Q: The target is Endonuclease I, with this sequence: MSPRFTRLKTIGSQTLKFRSKFEKKIWNNAKKSKRKIEYEPQDSHLSYTLSRKYIPDFRLPNGILVEAKGRFTSQDRTKMLRVQLENPGLDIRLLFQRANNRLTKSPNSLMYWQWAERHGFEWAEGETIPAQWWKE

The starting minibinder is: EEDDYDNMSNEELVEIVKIQLLRIKYMKEKGKSKKYIKRLKKAAMYAIKKLNKKDYKKFKKLLNQ

All structures and changes in binding here are computed, not measured.

The first trial makes Y26F and A43G. The binder's Tyr26 rests on the target's Pro88 and Gly89, and its Ala43 grazes the stretch from Glu117 to Gly120. What happens?

A: Predicted binding is greatly reduced, and no reliable bound arrangement emerges. Glycine may destabilize the binder's second helix, or the tyrosine hydroxyl may matter, but the pair cannot be separated.

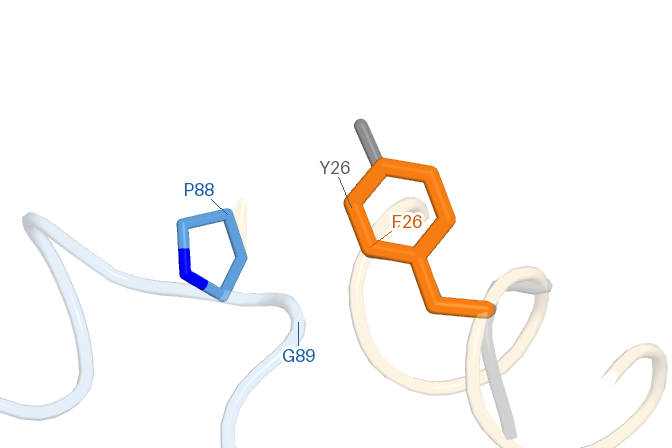
Y26F beside the target's Pro88 and Gly89, with the old side chain gray, the new one orange and target residues blue. Throughout, dashed lines are the polar contacts of just the one model drawn; the text follows the consensus of the predictions, so the two can differ.

Q: What about E15D? Glu15, in the binder's first helix, only brushes the target's Leu85.

A: It is predicted to be deleterious. Asp15 makes no lasting contact. Although new bonds form elsewhere, the binder's Asp3 and Asp4 lose theirs to the target's His119, Arg77 and Trp115. Aspartate suits helices less well than glutamate, so the effect may be indirect.

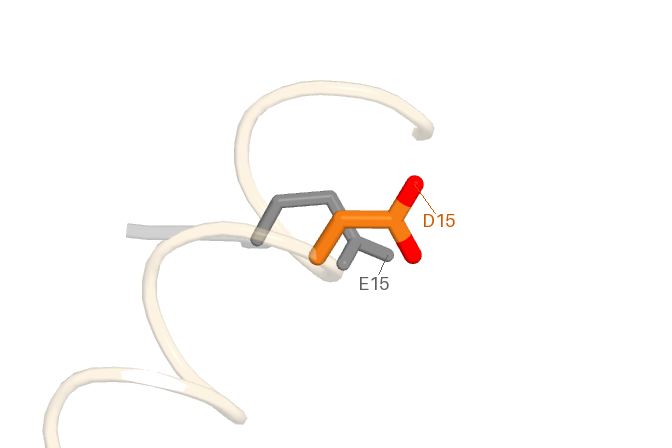
E15D, with no target residue near enough to draw.

Q: Y26K and M27E put charges where the binder's Tyr26 meets the target's Pro88 and Gly89, and its Met27 meets Asp91. How does that fare?

A: Predicted binding is essentially unchanged, and the starting design remains the baseline. Neither new residue keeps a steady contact. The binder shifts, and its Glu12 gains a salt bridge to the target's Arg82, which may help offset the losses.

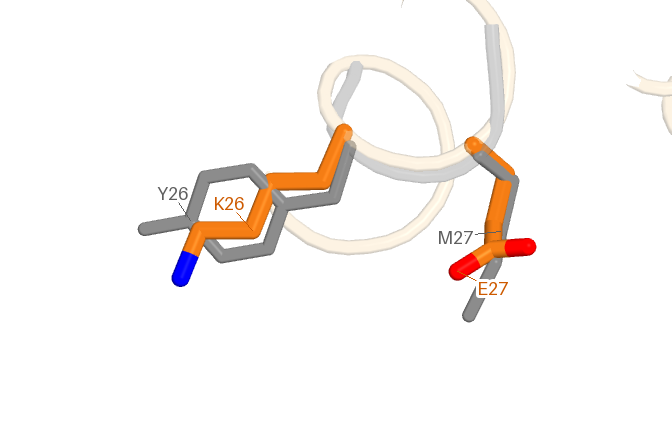
Y26K and M27E, with the old binder laid onto the new pose and no target residue near enough to draw.

Q: Next come D3E and E15V. The binder's Asp3 hydrogen-bonds to the target's His119, and Glu15 skims Leu85.

A: Predicted affinity is lower. The binder repositions, with Glu3 barely reaching the target and Val15 staying clear. The binder's Asp4 again loses the target's Arg77 and Trp115, a plausible cost that cannot be assigned to either mutation.

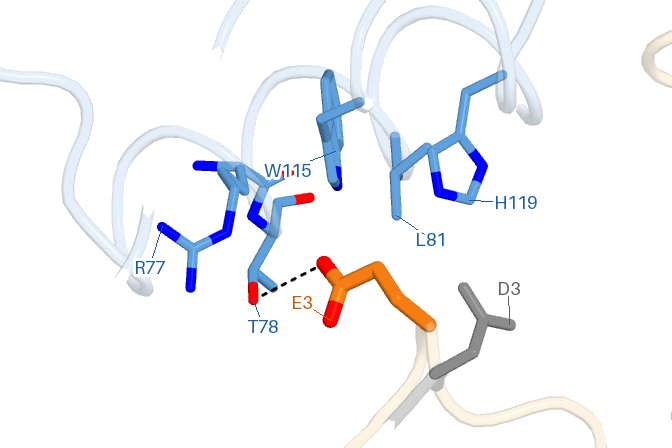
D3E near the target's Arg77, Trp115 and His119, with the old binder laid onto the new pose.

Q: And D4F with K32W? The binder's Asp4 pairs with the target's Arg77, bonds to Trp115 and touches Leu81. Its Lys32 pairs with Asp91, near the like-charged Arg93.

A: This design is inferior by the score. Phe4 lies against the target's Leu81, Arg82 and Leu85, while Trp32 bonds to Asp91, which the binder's Tyr36 releases. The aromatic packing apparently does not repay the lost salt bridges.

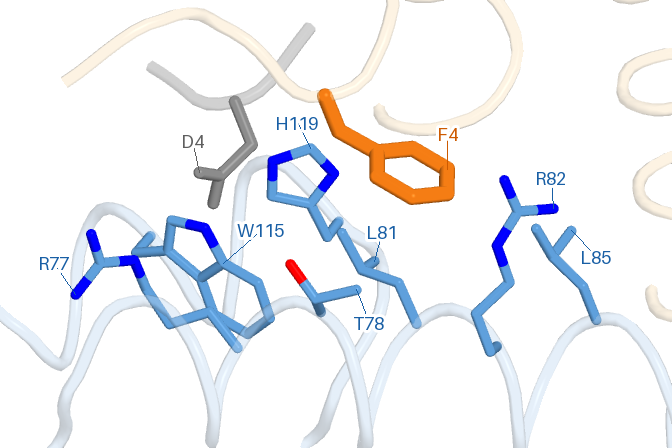
D4F among the target's Arg77, Leu81, Arg82, Leu85 and Trp115.

Q: What does R23I do? The binder's Arg23 lies against the target's Gln84 and Pro88 and hydrogen-bonds to the Gly120 backbone.

A: Predicted binding is reduced. Ile23 keeps the packing, but its side chain cannot donate a hydrogen bond. That suggests the position needs a polar tip as well as a nonpolar stem.

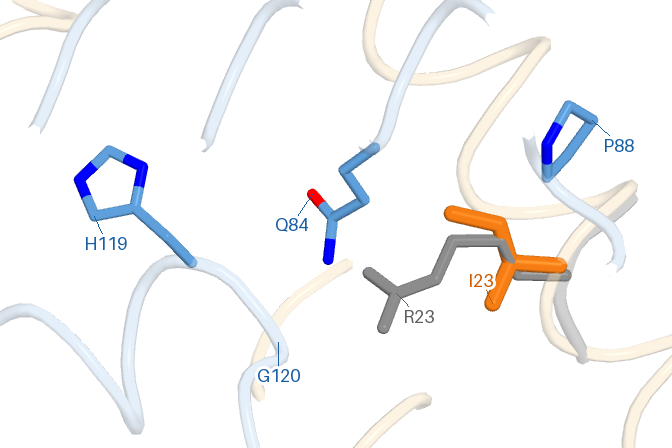
R23I near the target's Gln84, Pro88 and Gly120.

Q: Consider E2F with Y36T. The binder's Glu2 touches the target's Asn108 and Ser109, while Tyr36 bonds to Asp91 and packs against it and Glu122.

A: The pair is predicted to be strongly deleterious. Phe2 finds the target's Leu103, but Thr36 scarcely reaches Glu122. Threonine is probably too short to replace the ring and its hydroxyl, though Phe2 may share the blame.

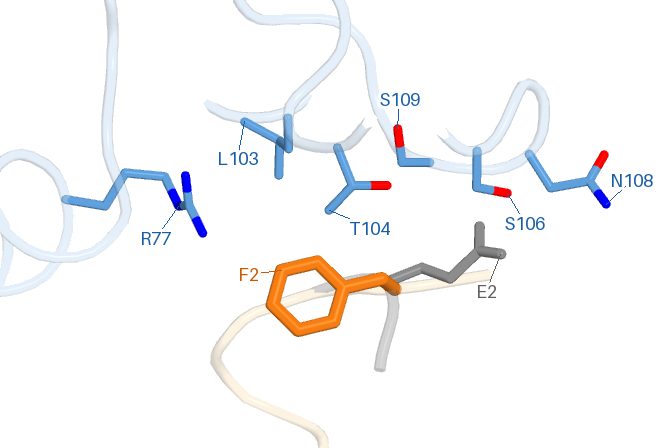
E2F near the target's Leu103, Asn108 and Ser109.

Q: How about R39K and L40I? In the binder's second helix, Arg39 forms a salt bridge with the target's Glu122, and Leu40 sits on Gly120.

A: Predicted affinity drops. Lys39 pairs with both Glu117 and Glu122 on the target, yet Ile40 hardly touches Gly120. A glycine leaves the backbone open to close packing, and leucine's shape may fit there better.

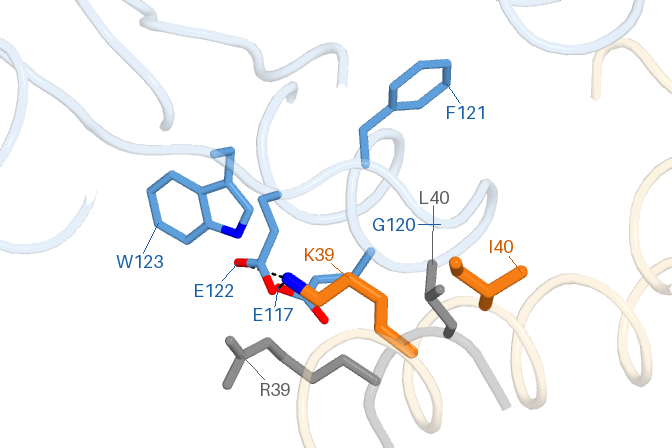
R39K and L40I beside the target's Glu117, Gly120 and Glu122.

Q: Now take A43N with Y46R. The binder's Ala43 lightly meets the target from Glu117 to Gly120, and Tyr46 packs against and bonds to Arg118.

A: The result is far inferior by the score, with no trustworthy placement of the binder. Asparagine might crowd the target's backbone, and arginine would face another positive charge, but there are no contacts to check this against.

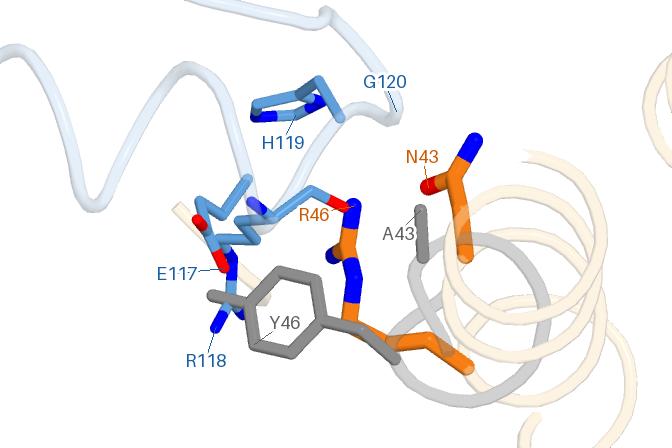
A43N and Y46R near the target's Glu117 through Gly120.

Q: What if Y46M alone replaces the tyrosine that packs against and bonds to the target's Arg118?

A: Predicted binding is sharply reduced. Met46 still touches Arg118, but the hydrogen bond is gone. Tyrosine's hydroxyl, its flat ring, or both seem to matter beside this arginine.

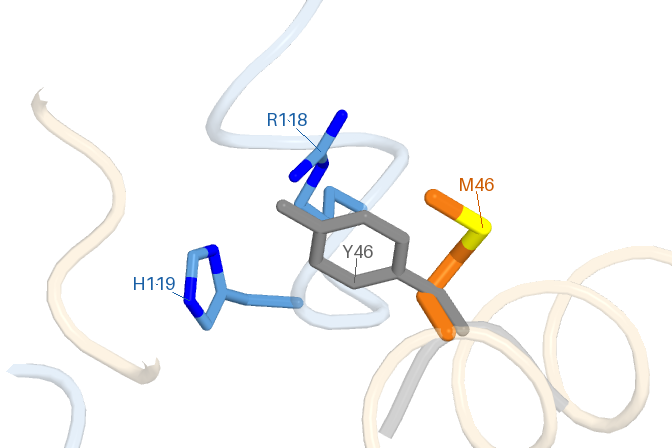
Y46M beside the target's Arg118 and His119.

Q: The next trial pairs E2L with I19A. The binder's Glu2 touches the target's Asn108 and Ser109, and Ile19 contacts Leu85 and Pro88.

A: Predicted affinity is higher, and this becomes the baseline. Leu2 settles on the target's Leu81 and Arg82, while Ala19 retains Leu85. The binder's Asp3 gives up His119 and takes over Arg77 and Trp115 from Asp4. Covering the target helix's nonpolar surface plausibly helps, though the smaller residue 19 may also contribute.

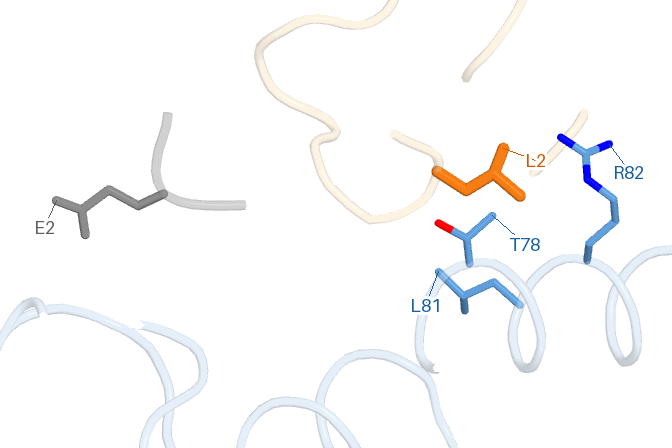
E2L near the target's Thr78, Leu81 and Arg82, with the old binder laid onto the new pose.

Q: On that baseline, what about E1Q and M27Y? The binder's Glu1 bonds to the target's Thr78, and Met27 lies across Gly89, Leu90 and Asp91.

A: Predicted binding is much reduced. Tyr27 bonds to the target's Asp91 and Arg93, but the binder shifts and Gln1 only grazes Asn108. The binder's Leu2 leaves Leu81 and Arg82, so disruption of the newly seated N-terminus may be the cost.

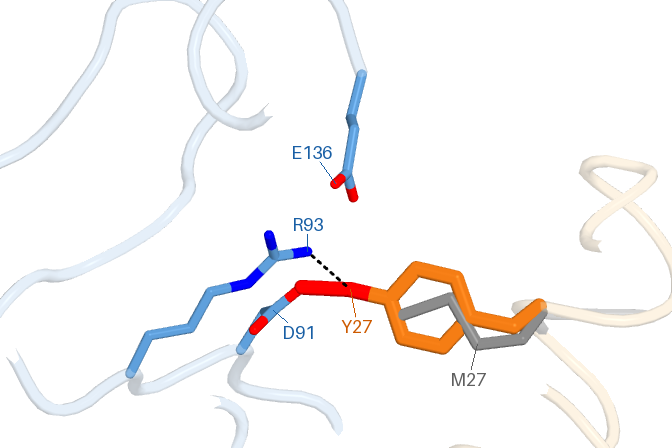
M27Y near the target's Asp91, Arg93 and Glu136, with the old binder laid onto the new pose.

Q: D3E returns, now with K32R. The binder's Asp3 pairs with the target's Arg77, bonds to Trp115 and touches Leu81 and His119. Lys32 pairs with Asp91, close to Arg93.

A: Together they are predicted to be beneficial, and both are carried forward. Glu3 keeps the bonds to Arg77 and Trp115. Arg32 keeps Asp91, still near Arg93, and adds packing on the target's Ile64 and bonds to the backbones of Asn62 and Glu136. Arginine's broad, donor-rich tip may explain the gain, but it is not tested alone.

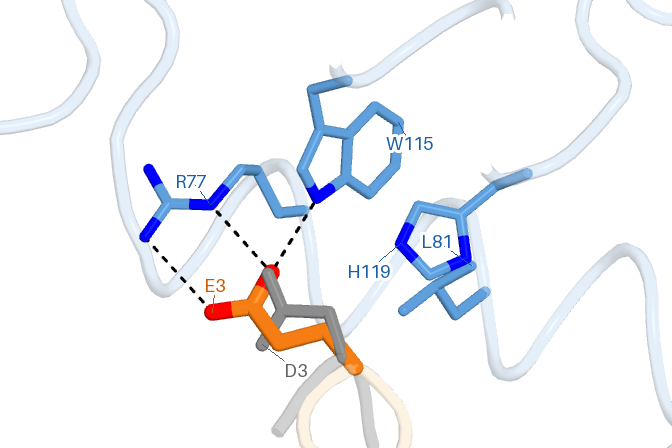
D3E near the target's Arg77, Leu81, Trp115 and His119.

Q: And R23K? The binder's Arg23 now bonds to the target's Gln84 and the backbones of His119 and Gly120.

A: It is superior by the score and joins the baseline. Lys23 gives up His119, keeps the bonds to Gln84 and Gly120, and packs on Pro88. Unlike isoleucine, lysine preserves a hydrogen-bond donor, and its slimmer tip may fit better than arginine's.

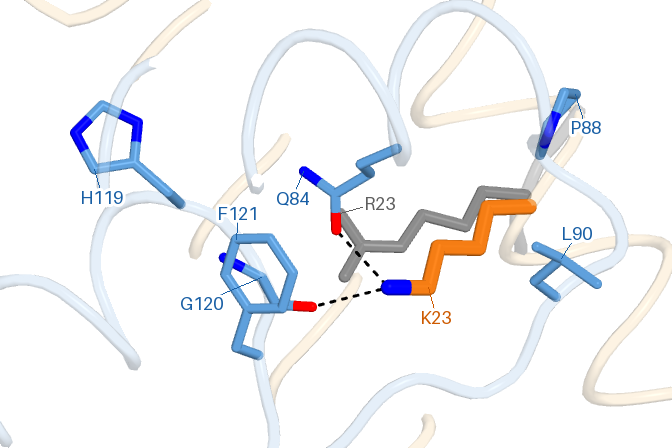
R23K among the target's Gln84, Pro88, His119 and Gly120.

Q: What follows from V17A and Y26L? The binder's Val17 has no regular target contact, and Tyr26 covers the target's Pro88 and Gly89.

A: Predicted affinity is lower. Ala17 stays off the target, and Leu26 touches only Gly89. Losing a ring against proline may hurt, but the earlier trial containing Y26K was neutral, so an effect of Ala17 on the binder's fold is also possible.

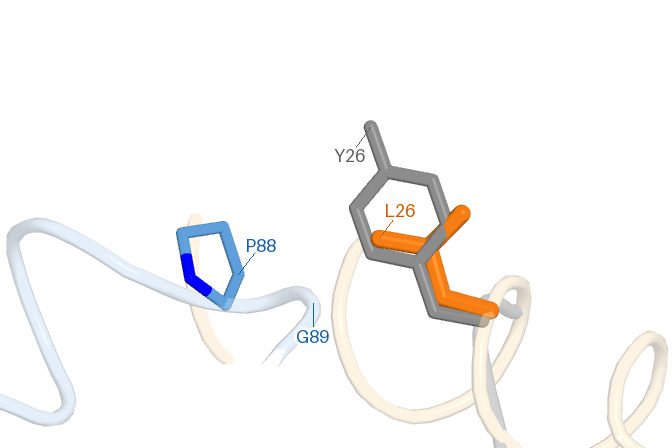
Y26L beside the target's Pro88 and Gly89.

Q: Y46R comes back with I16M. The binder's Ile16 brushes the target's Leu85, and Tyr46 still packs against and bonds to Arg118.

A: The combination is predicted to be deleterious. Met16 gains packing on the target's Leu81 and Leu85, and Arg46 touches Arg118 but bonds to the Glu117 backbone instead. The binder's Tyr5 and Lys23 also lose hydrogen bonds. As with methionine, losing tyrosine's hold on Arg118 may contribute.

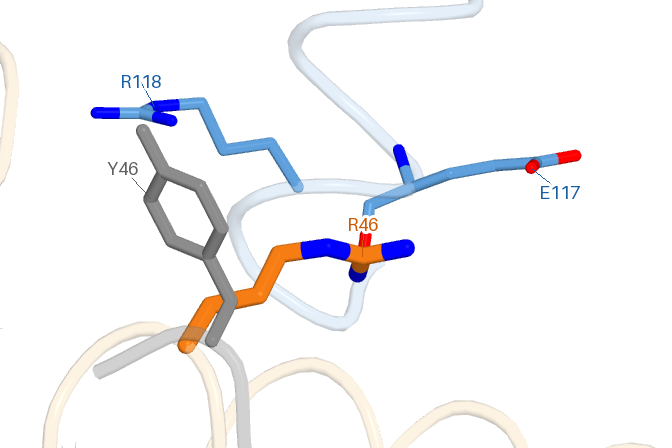
Y46R near the target's Glu117 and Arg118.

Q: How do L2E and A43H fare? The binder's Leu2 lies on the target's Leu81, Arg82 and Leu85, while Ala43 just skirts Glu117 through Gly120.

A: Predicted affinity is far lower. Glu2 trades that packing for a salt bridge to the target's Arg77, and the binder's Glu3 loses both Arg77 and Trp115. His43 bonds to the His119 backbone, but its bulk may be awkward so close to the target.

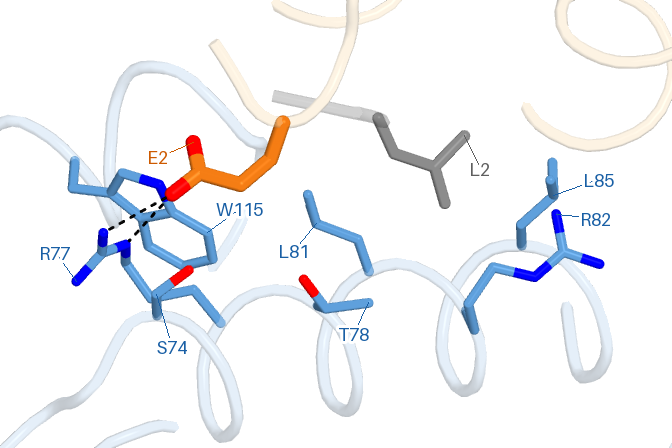
L2E near the target's Arg77, Leu81, Arg82 and Leu85.

Q: What about E3L with Y36M? The binder's Glu3 holds the target's Arg77 and Trp115, and Tyr36 bonds to Asp91 while packing against it, Arg93 and Glu122.

A: Predicted binding is greatly reduced. Leu3 touches only the target's Leu81, Met36 only Glu122, and the binder's Leu2 loses its packing. Both mutations remove polar bonds that probably help position the binder.

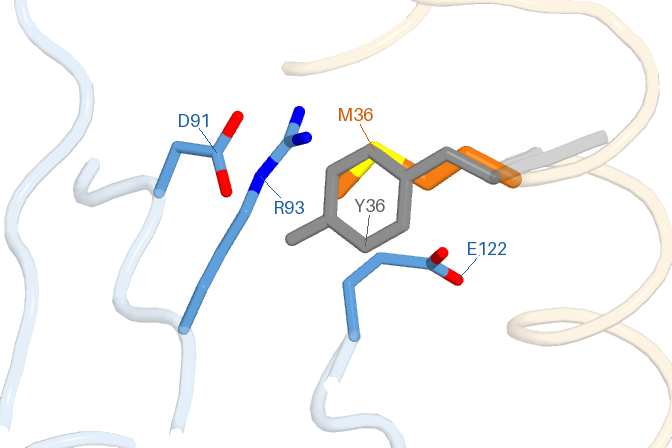
Y36M near the target's Asp91, Arg93 and Glu122.

Q: Which design is best overall?

A: It carries E2L, D3E, I19A, R23K and K32R. It is far superior to the start by the score, and its interface is modelled with confidence.

Its sequence is: ELEDYDNMSNEELVEIVKAQLLKIKYMKEKGRSKKYIKRLKKAAMYAIKKLNKKDYKKFKKLLNQ

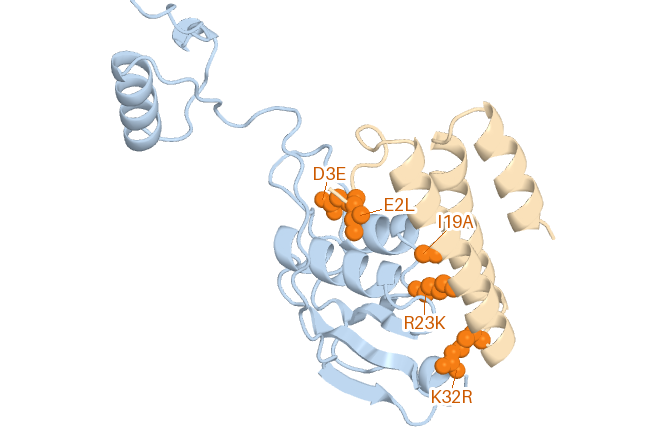
The final complex, with the target pale blue, the binder pale orange and side chains that differ from the start as orange spheres.

Q: What does this target want from a binder?

A: At the binder's N-terminus, the predictions favor leucine at position 2 against the target's Leu81, Arg82 and Leu85, followed by an acidic residue for Arg77 and Trp115. Binder position 23 does best with lysine, which packs on the target's Gln84 and Pro88 while bonding to the Gly120 backbone. Around the target's Asp91, they favor arginine at binder position 32 and tyrosine at 36. They also favor keeping the binder's Arg39 by the target's Glu117 and Glu122, Leu40 on Gly120, and Tyr46 on Arg118. Only positions 15, 23 and 46 are tested singly, so the other preferences are less certain.

The predictions argue against swapping these polar side chains for purely nonpolar ones, and against replacing the binder's Glu15 or Ala43, although both barely meet the target. New contacts often come with losses elsewhere, so the designs that fare best add packing while keeping the target's Arg77, Trp115, Asp91 and Arg118 engaged.